Substitutions in a minibinder against a macro domain-containing protein

Target, a macro domain-containing protein: MIGIVEGNLLEATEQVIVQQVNCQGVMGSGLAKQIRAKHPEVYRMYQAQCHGKRPQDLLGSIHAVYLRDENSKPEDKYEYVVNIFGQLNYGRENVLYTNYEALRKGLAVLRDDASALGISIAIPYNLGCGLANGDWDNVVYPMIQDIFKDYGVTIYKYEG

Starting minibinder: MKVLKKFKNNPAAFSALKRILNRFGPPFNMGEKGLLKILKRLAKRFGVTDVDEGDLRRLARKLSKAKSPEEVEEVLEEFED

Structure prediction before any mutation:
């Protein structure tokens, strides 16, 4: 079951928030920049994951960062940030950076891991569809609906 | 350690344990408390909830100190008995 709510992903009440990241170790714009600002540890661990690995070996995988150590803020309800390596490169050109097969693979792994832990998932509206230029209506949203048909997620649509 | 034997007697549970640990590290960005919470969730999910809390905490503490995949395997092998 898929729910869409109006709200800020960074105020989500689910246990996991999700983002798509590139394989080059840069969180420079959009949601990634906001997550980097609020949770610098997520950026540091993401960069460490990219260090020493070929970008092609990261593509399609996920990396999870646990936030509930002594540095967690009380008002954060979510406990994890999951980085899905759904694009090899990044940029501002009008080209498709999102690799749909990689994104699908990462989402499937996330569903399996989350169901094994019994934890809830928050996904940003337009995942992989901002500067990465994915097609939300025709590709990514149907992909999410298919993968999560028997393990529900909440999609957060933020208007500003 | 009895808790690890119970995970190994359920191949799906043990597979999930190894997969989930790989998502967070090594090195792990969490201490004993974070890893203990993950272990408890897996135990509950797969029916391994009647284990000694002390054993779970000891496993979590050793895992939290692992700095390489080899060290994670050493911890898991050490507690296979």
């Amino acid at each position: 079951m898929i729910g869409i709510v109006e709200g800020n992903l960074l105020e989500a009440t689910e246990q996991v928030i999700v983002q798509q990241v590139n394989c080059q170790g840069v969180m420079g714009s959009g949601l990634a920049k906001q997550i980097r600002a609020k949770h610098p540890e997520v950026y540091r661990m993401y960069q460490a994951q990219c260090h020493g690995k070929r970008p092609q070996d990261l593509l399609g995988s996920i990396h999870a960062v646990y936030l509930r150590d002594e540095n967690s803020k009380p008002e954060d309800k979510y406990e994890y940030v999951v980085n899905i390596f759904g694009q090899l490169n990044y940029g501002r050109e009008n080209v498709l950076y999102t690799n749909y097969e990689a994104l699908r693979k990462g989402l499937a792994v996330l569903r399996d891991d989350a169901s094994a832990l019994g934890i809830s998932i928050a996904i940003p509206y337009n995942l992989g569809c901002g500067l990465a230029n994915g097609d939300w209506d025709n590709v990514v949203y149907p992909m999410i609906q298919d993968i999560f048909k028997d393990y529900g997620v909440t999609i957060y649509k933020y208007e500003g | 350690m009895k808790v690890l034997k119970k995970f190994k007697n359920n191949p799906a549970a043990f597979s999930a344990l190894k997969r989930i640990l790989n998502r967070f590290g090594p090195p792990f960005n969490m201490g004993e408390k974070g890893l203990l919470k993950i272990l408890k969730r897996l135990a509950k999910r797969f029916g391994v909830t009647d284990v000694d809390e002390g054993d779970l905490r000891r496993l979590a503490r050793k895992l939290s100190k692992a700095k390489s995949p080899e060290e994670v395997e050493e911890v898991l092998e050490e507690f296979e008995d």

The structures and outcomes described here are computed predictions, and none has been checked by experiment.

1. N29Y, in a binder loop, is expected to give a weaker binder than the starting design. Asn29 rests against target Met45, whereas the tyrosine mutant cannot be placed reliably on the target. The ring may be too bulky for this position.

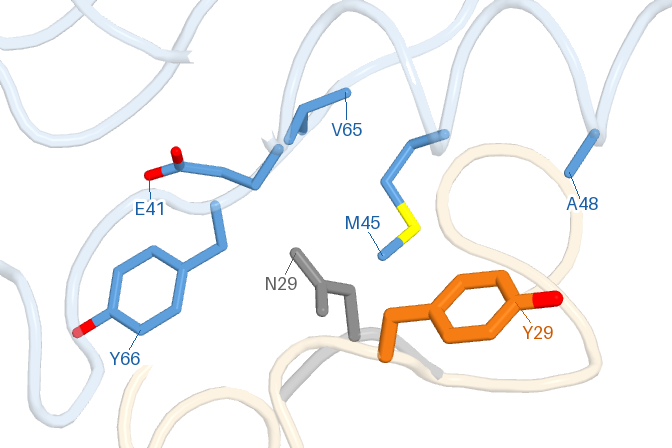
N29Y near target Met45, Val65 and Tyr66, with the old side chain in gray, the new one in orange and target residues in blue. In every panel, a dashed line is a polar contact in that particular model; the discussion ignores those that don't recur across predictions.

2. K37F, in helix 3, also weakens predicted binding. Lys37 forms a salt bridge with target Glu79, which phenylalanine cannot do. Losing that charge pair is a plausible cause, although the mutant yields no dependable structure of the complex.

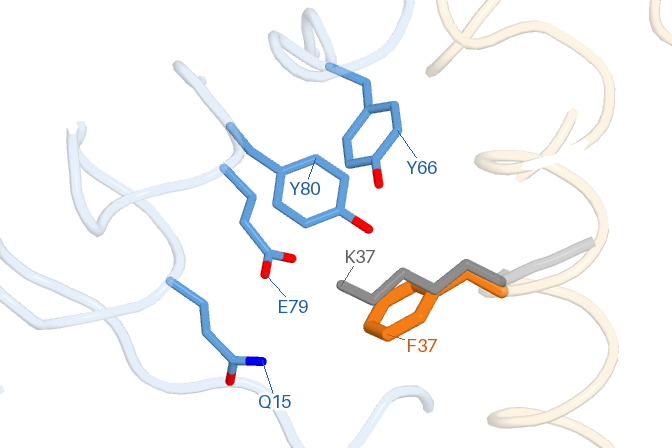
K37F beside target Tyr66, Glu79 and Tyr80.

3. Combining I20H in helix 2 with R41L and L42M in helix 3 is expected to make a much weaker binder. In the starting design, Ile20 touches target Asp113 and Leu117, Arg41 pairs with target Glu79 and lies against Ile119, and Leu42 meets target Ala116 and Leu117. The mutant's placement is uncertain, and no single substitution can be blamed.

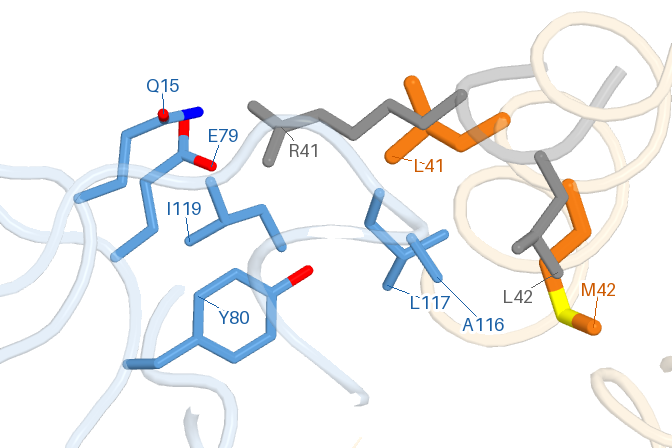
R41L and L42M near target Glu79, Ala116, Leu117 and Ile119.

4. With R23N, in helix 2, a stronger binder is expected. Arg23 contacts target Ile62 and Val109 and forms a salt bridge with Asp113. Asparagine gives up Val109 and trades the salt bridge for a hydrogen bond, keeping the Ile62 contact and a backbone-to-backbone hydrogen bond with target Ala64. Binder Phe24 and Arg41 both gain contact with target Leu117, suggesting that the shorter side chain lets the surfaces settle closer. This mutant becomes the current lead.

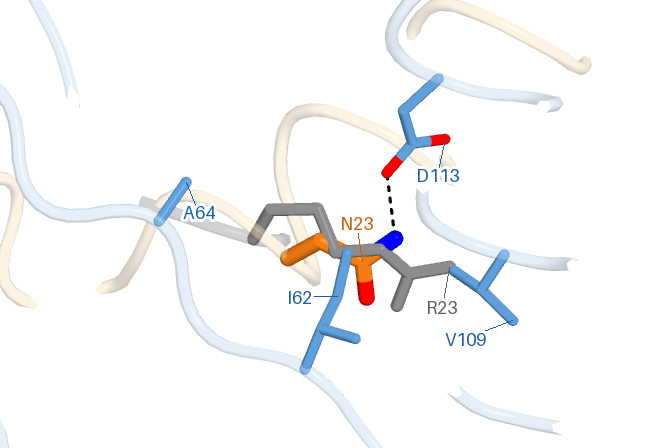
R23N among target Ile62, Ala64, Val109 and Asp113.

5. The helix 3 substitutions K37H, I38L and R41F together sharply weaken predicted binding. Both salt bridges to target Glu79 vanish and the binder shifts. Phe41 meets target Ala116 instead of Leu117 and Ile119, while His37 and Leu38 only graze the surface. Uncharged replacements probably suit the acidic Glu79 poorly, though the three effects cannot be separated.

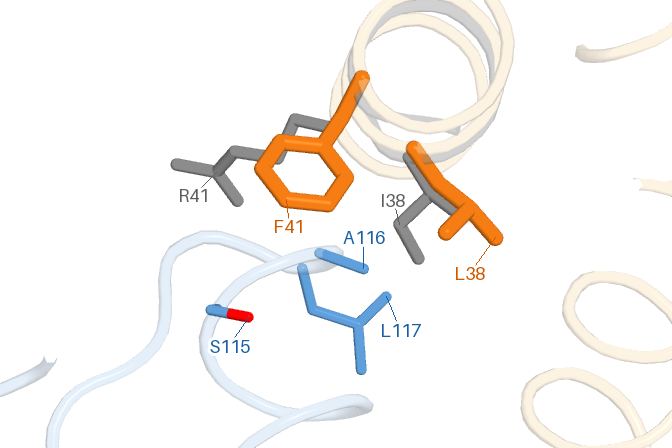
R41F and I38L near target Ser115, Ala116 and Leu117, with the old binder superimposed on the new pose.

6. M30I, in the loop, is expected to be a weaker binder than the current lead. Either side chain touches target Tyr66, but binder Asn29 loses target Val65 and binder Arg41 loses target Leu117. Isoleucine branches close to the backbone and may disturb the fit indirectly.

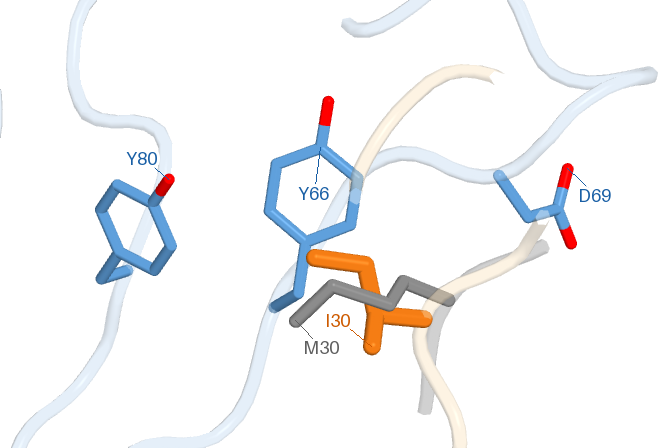
M30I beside target Tyr66, Asp69 and Tyr80.

7. A much weaker binder is predicted for I20F, in helix 2. Ile20 fits against target Asp113 and Leu117, and with phenylalanine no convincing bound arrangement emerges. The space is probably too tight for an aromatic ring.

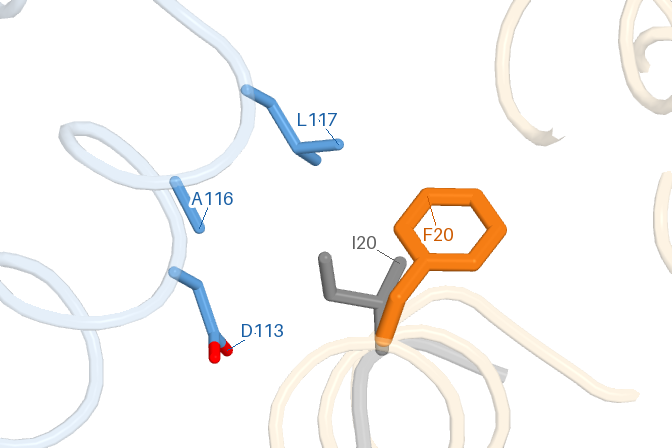
I20F facing target Asp113, Ala116 and Leu117.

8. I20V leaves expected binding about the same. Valine preserves the contacts with target Asp113 and Leu117, although binder Arg45 no longer reaches target Gly118. A smaller aliphatic group appears sufficient here. The current lead keeps Ile20.

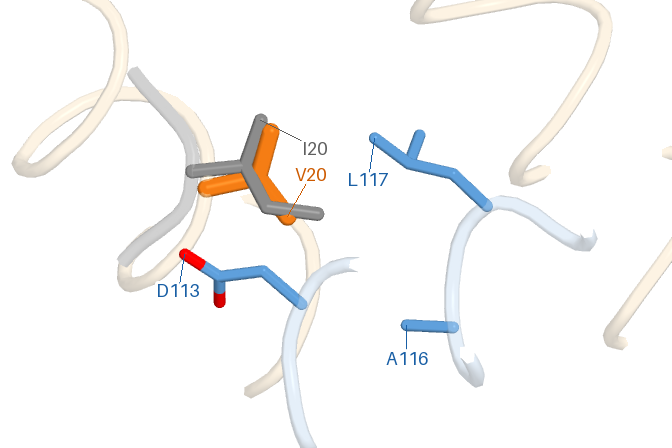
I20V facing target Asp113, Ala116 and Leu117.

9. The mutant carrying N29F and M30S in the loop and L42A in helix 3 is expected to bind far more weakly. In the current lead, Asn29 touches target Met45 and Val65 and hydrogen-bonds to the Tyr66 backbone, Met30 lies against that tyrosine, and Leu42 meets target Ala116 and Leu117. Phenylalanine has no hydrogen-bonding side chain, and the other substitutions remove nonpolar surface. Any of these could matter, since the complex is too uncertain to interpret.

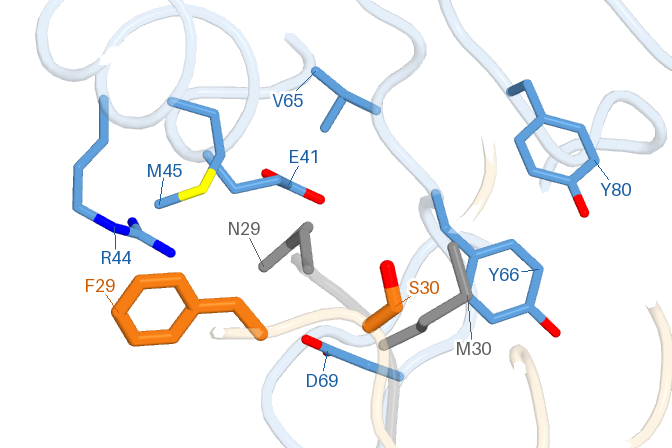
N29F and M30S near target Met45, Val65 and Tyr66, with the mutant superimposed on the earlier design's pose.

10. F46D, in helix 3, lowers predicted affinity. Phe46 leans on target Ala116, but aspartate finds no lasting partner, presumably because a carboxylate is a poor match for a methyl group. The binder shifts, gaining some contacts while its Arg19 loses a hydrogen bond to the target Asp112 backbone and its Asn29 leaves target Met45 and Val65.

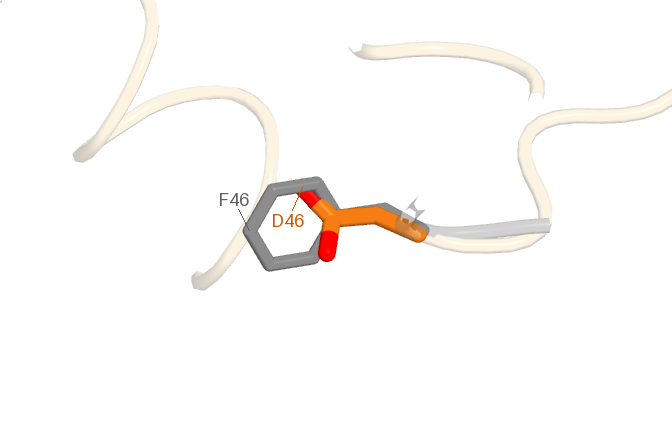
F46D, with the old binder superimposed on the new pose and no target residue near enough to draw.

11. F24R, in helix 2, is expected to produce a much weaker binder. Phe24 sits among target Ala64, Tyr80 and Leu117, and the arginine mutant has no well-defined binding mode. This largely nonpolar patch probably cannot compensate for burying a charge.

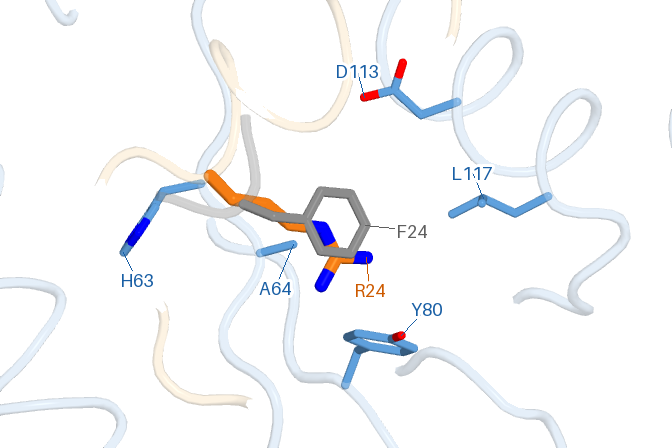
F24R among target Ala64, Tyr80 and Leu117, with the mutant superimposed on the earlier design's pose.

12. For N23S, in helix 2, predicted binding is essentially unchanged. Serine keeps asparagine's contact with target Ile62 and its hydrogen bonds to Ala64 and Asp113, though binder Asn29 loses target Val65. Either short polar residue seems to serve, and Asn23 stays in the current lead.

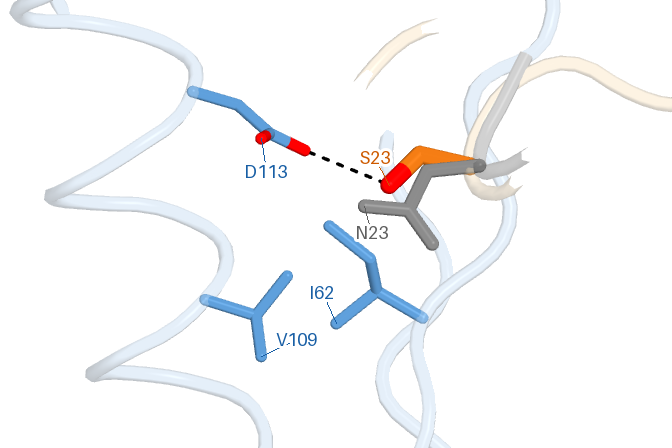
N23S beside target Ile62, Val109 and Asp113.

13. R41Y, in helix 3, is expected to be a far weaker binder. Tyrosine keeps contact with target Leu117, adds Ala116 and hydrogen-bonds to the Gly118 backbone, but forfeits Ile119 and the Glu79 salt bridge. Binder Arg19 and Asn29 also lose hydrogen bonds to the target backbone. The new contacts apparently cannot replace arginine's charge and reach.

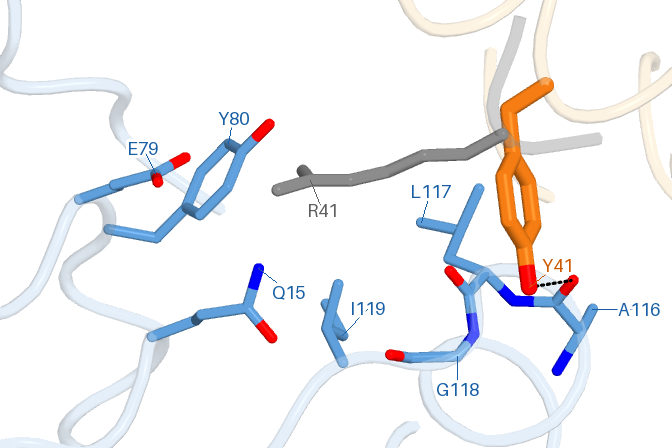
R41Y near target Glu79, Ala116, Leu117, Gly118 and Ile119.

14. F24Q in helix 2, with K37E and F46I in helix 3, brings a large drop in predicted affinity. Gln24 merely brushes target Ala64, Glu37 cannot pair with the like-charged target Glu79, and Ile46 loses target Ala116. The binder moves, breaking the backbone hydrogen bond between its Asn23 and target Ala64. Lost nonpolar packing and charge reversal may both contribute.

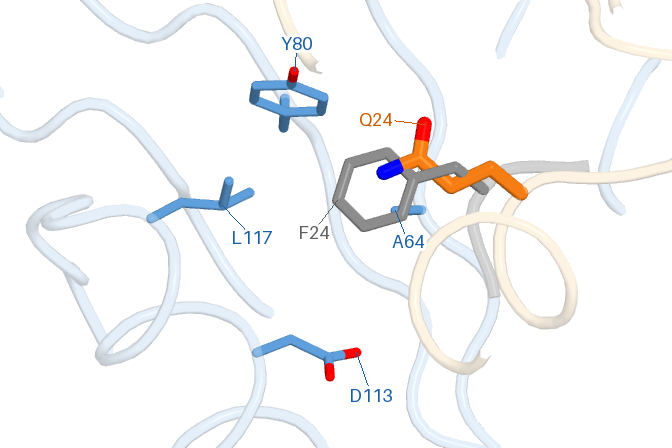
F24Q among target Ala64, Tyr80, Asp113 and Leu117.

15. G34N, L42V and R45Q, all in helix 3, are together expected to give a stronger binder. Gly34 scarcely reaches target Tyr66, whereas Asn34 lies against Tyr66 and Tyr80 and hydrogen-bonds to the latter. Val42 largely withdraws from target Ala116 and Leu117. Gln45 lacks arginine's hydrogen bond to the target Ser115 backbone here, but adds Leu117 to its contacts with Ala116 and Gly118. In the loop, Phe28 gains target Gln49, while Asn29 and Met30 lose target Met45 and Tyr66, respectively. Filling the space beside the tyrosines may help, but no substitution is tested alone. All three pass into the current lead.

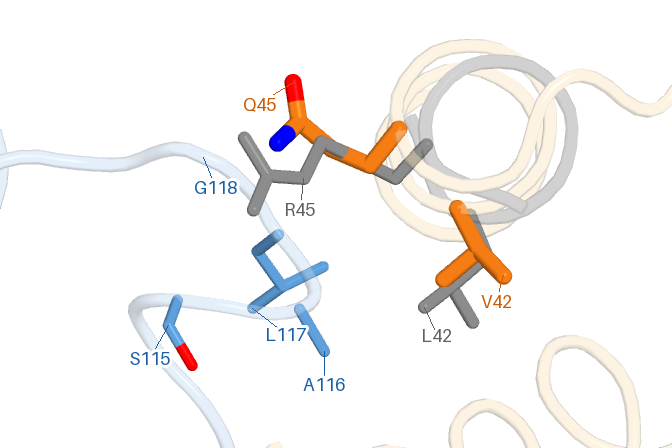
R45Q and L42V beside target Ser115, Ala116, Leu117 and Gly118.

16. With A16F and R19Y in helix 2 and I38M in helix 3, a much weaker binder is expected. In the current lead, Ala16 and Arg19 only skim the target helix bearing Ala116, and Ile38 rests on target Leu117. The mutant cannot be positioned with confidence. Two new rings might crowd that helix, but the contacts do not establish a cause.

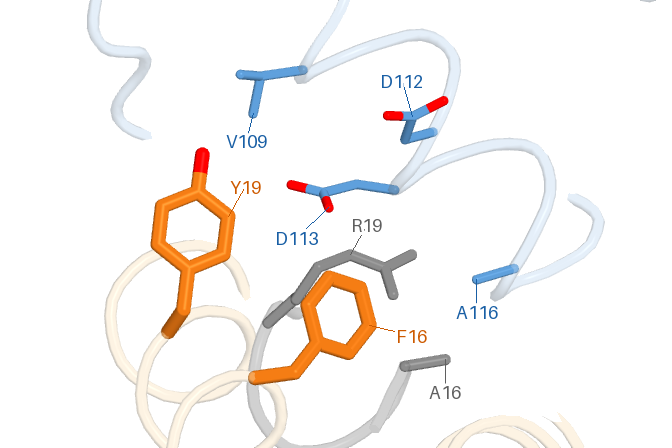
R19Y and A16F near target Val109, Asp112, Asp113 and Ala116.

17. I20V, made again in helix 2, is now expected to yield a stronger binder. Valine retains target Asp113 and Leu117 but releases Ala116, and binder Phe28 gains target Ala48. The same substitution is neutral in mutant 8, so its benefit appears to depend on the helix 3 changes of mutant 15, which bring Ile20 against Ala116. Removing a methyl group may ease that closer fit. Val20 is carried forward.

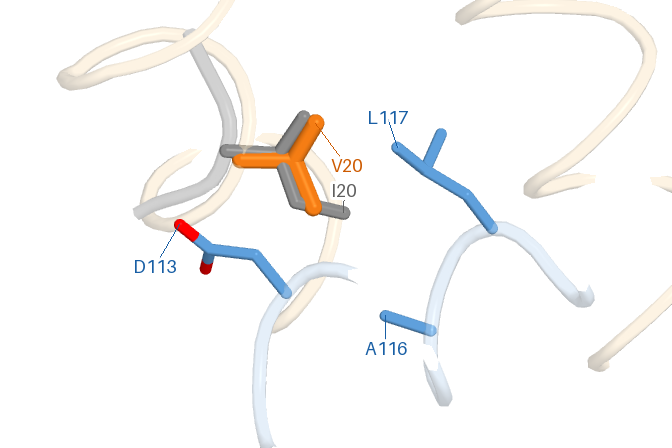
I20V beside target Asp113, Ala116 and Leu117.

The best design overall is mutant 17, which carries I20V, R23N, G34N, L42V and R45Q and is expected to be a much stronger binder than the starting design.

Final sequence: MKVLKKFKNNPAAFSALKRVLNNFGPPFNMGEKNLLKILKRVAKQFGVTDVDEGDLRRLARKLSKAKSPEEVEEVLEEFED

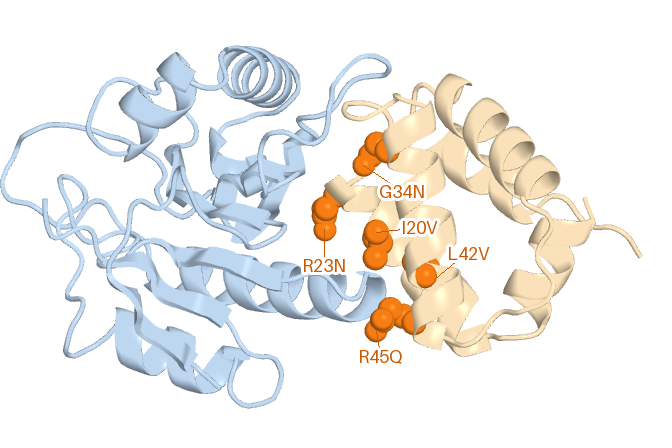
The whole final complex, with the target in pale blue, the binder in pale orange and side chains that differ from the start as orange spheres.

Against this target, the predictions favor a closely fitted nonpolar center. Binder Phe24 covers target Ala64, Tyr80 and Leu117, supported by a small aliphatic residue at position 20 and by Ile38. Binder Gln45 and Phe46 extend the coverage around target Ala116.

Around that center, the predictions favor short polar side chains: asparagine or serine at binder position 23 for target Asp113, Asn29 for the target backbone around Tyr66, and probably Asn34 for target Tyr80. Binder positions 37 and 41 fare best with long, positively charged residues that pair with target Glu79.

The changes to avoid are aromatic rings at binder positions 20, 29, 37 and 41, charged replacements for Phe24 or Phe46, and isoleucine at position 30. A neutral substitution can be worth repeating once the surrounding interface has changed.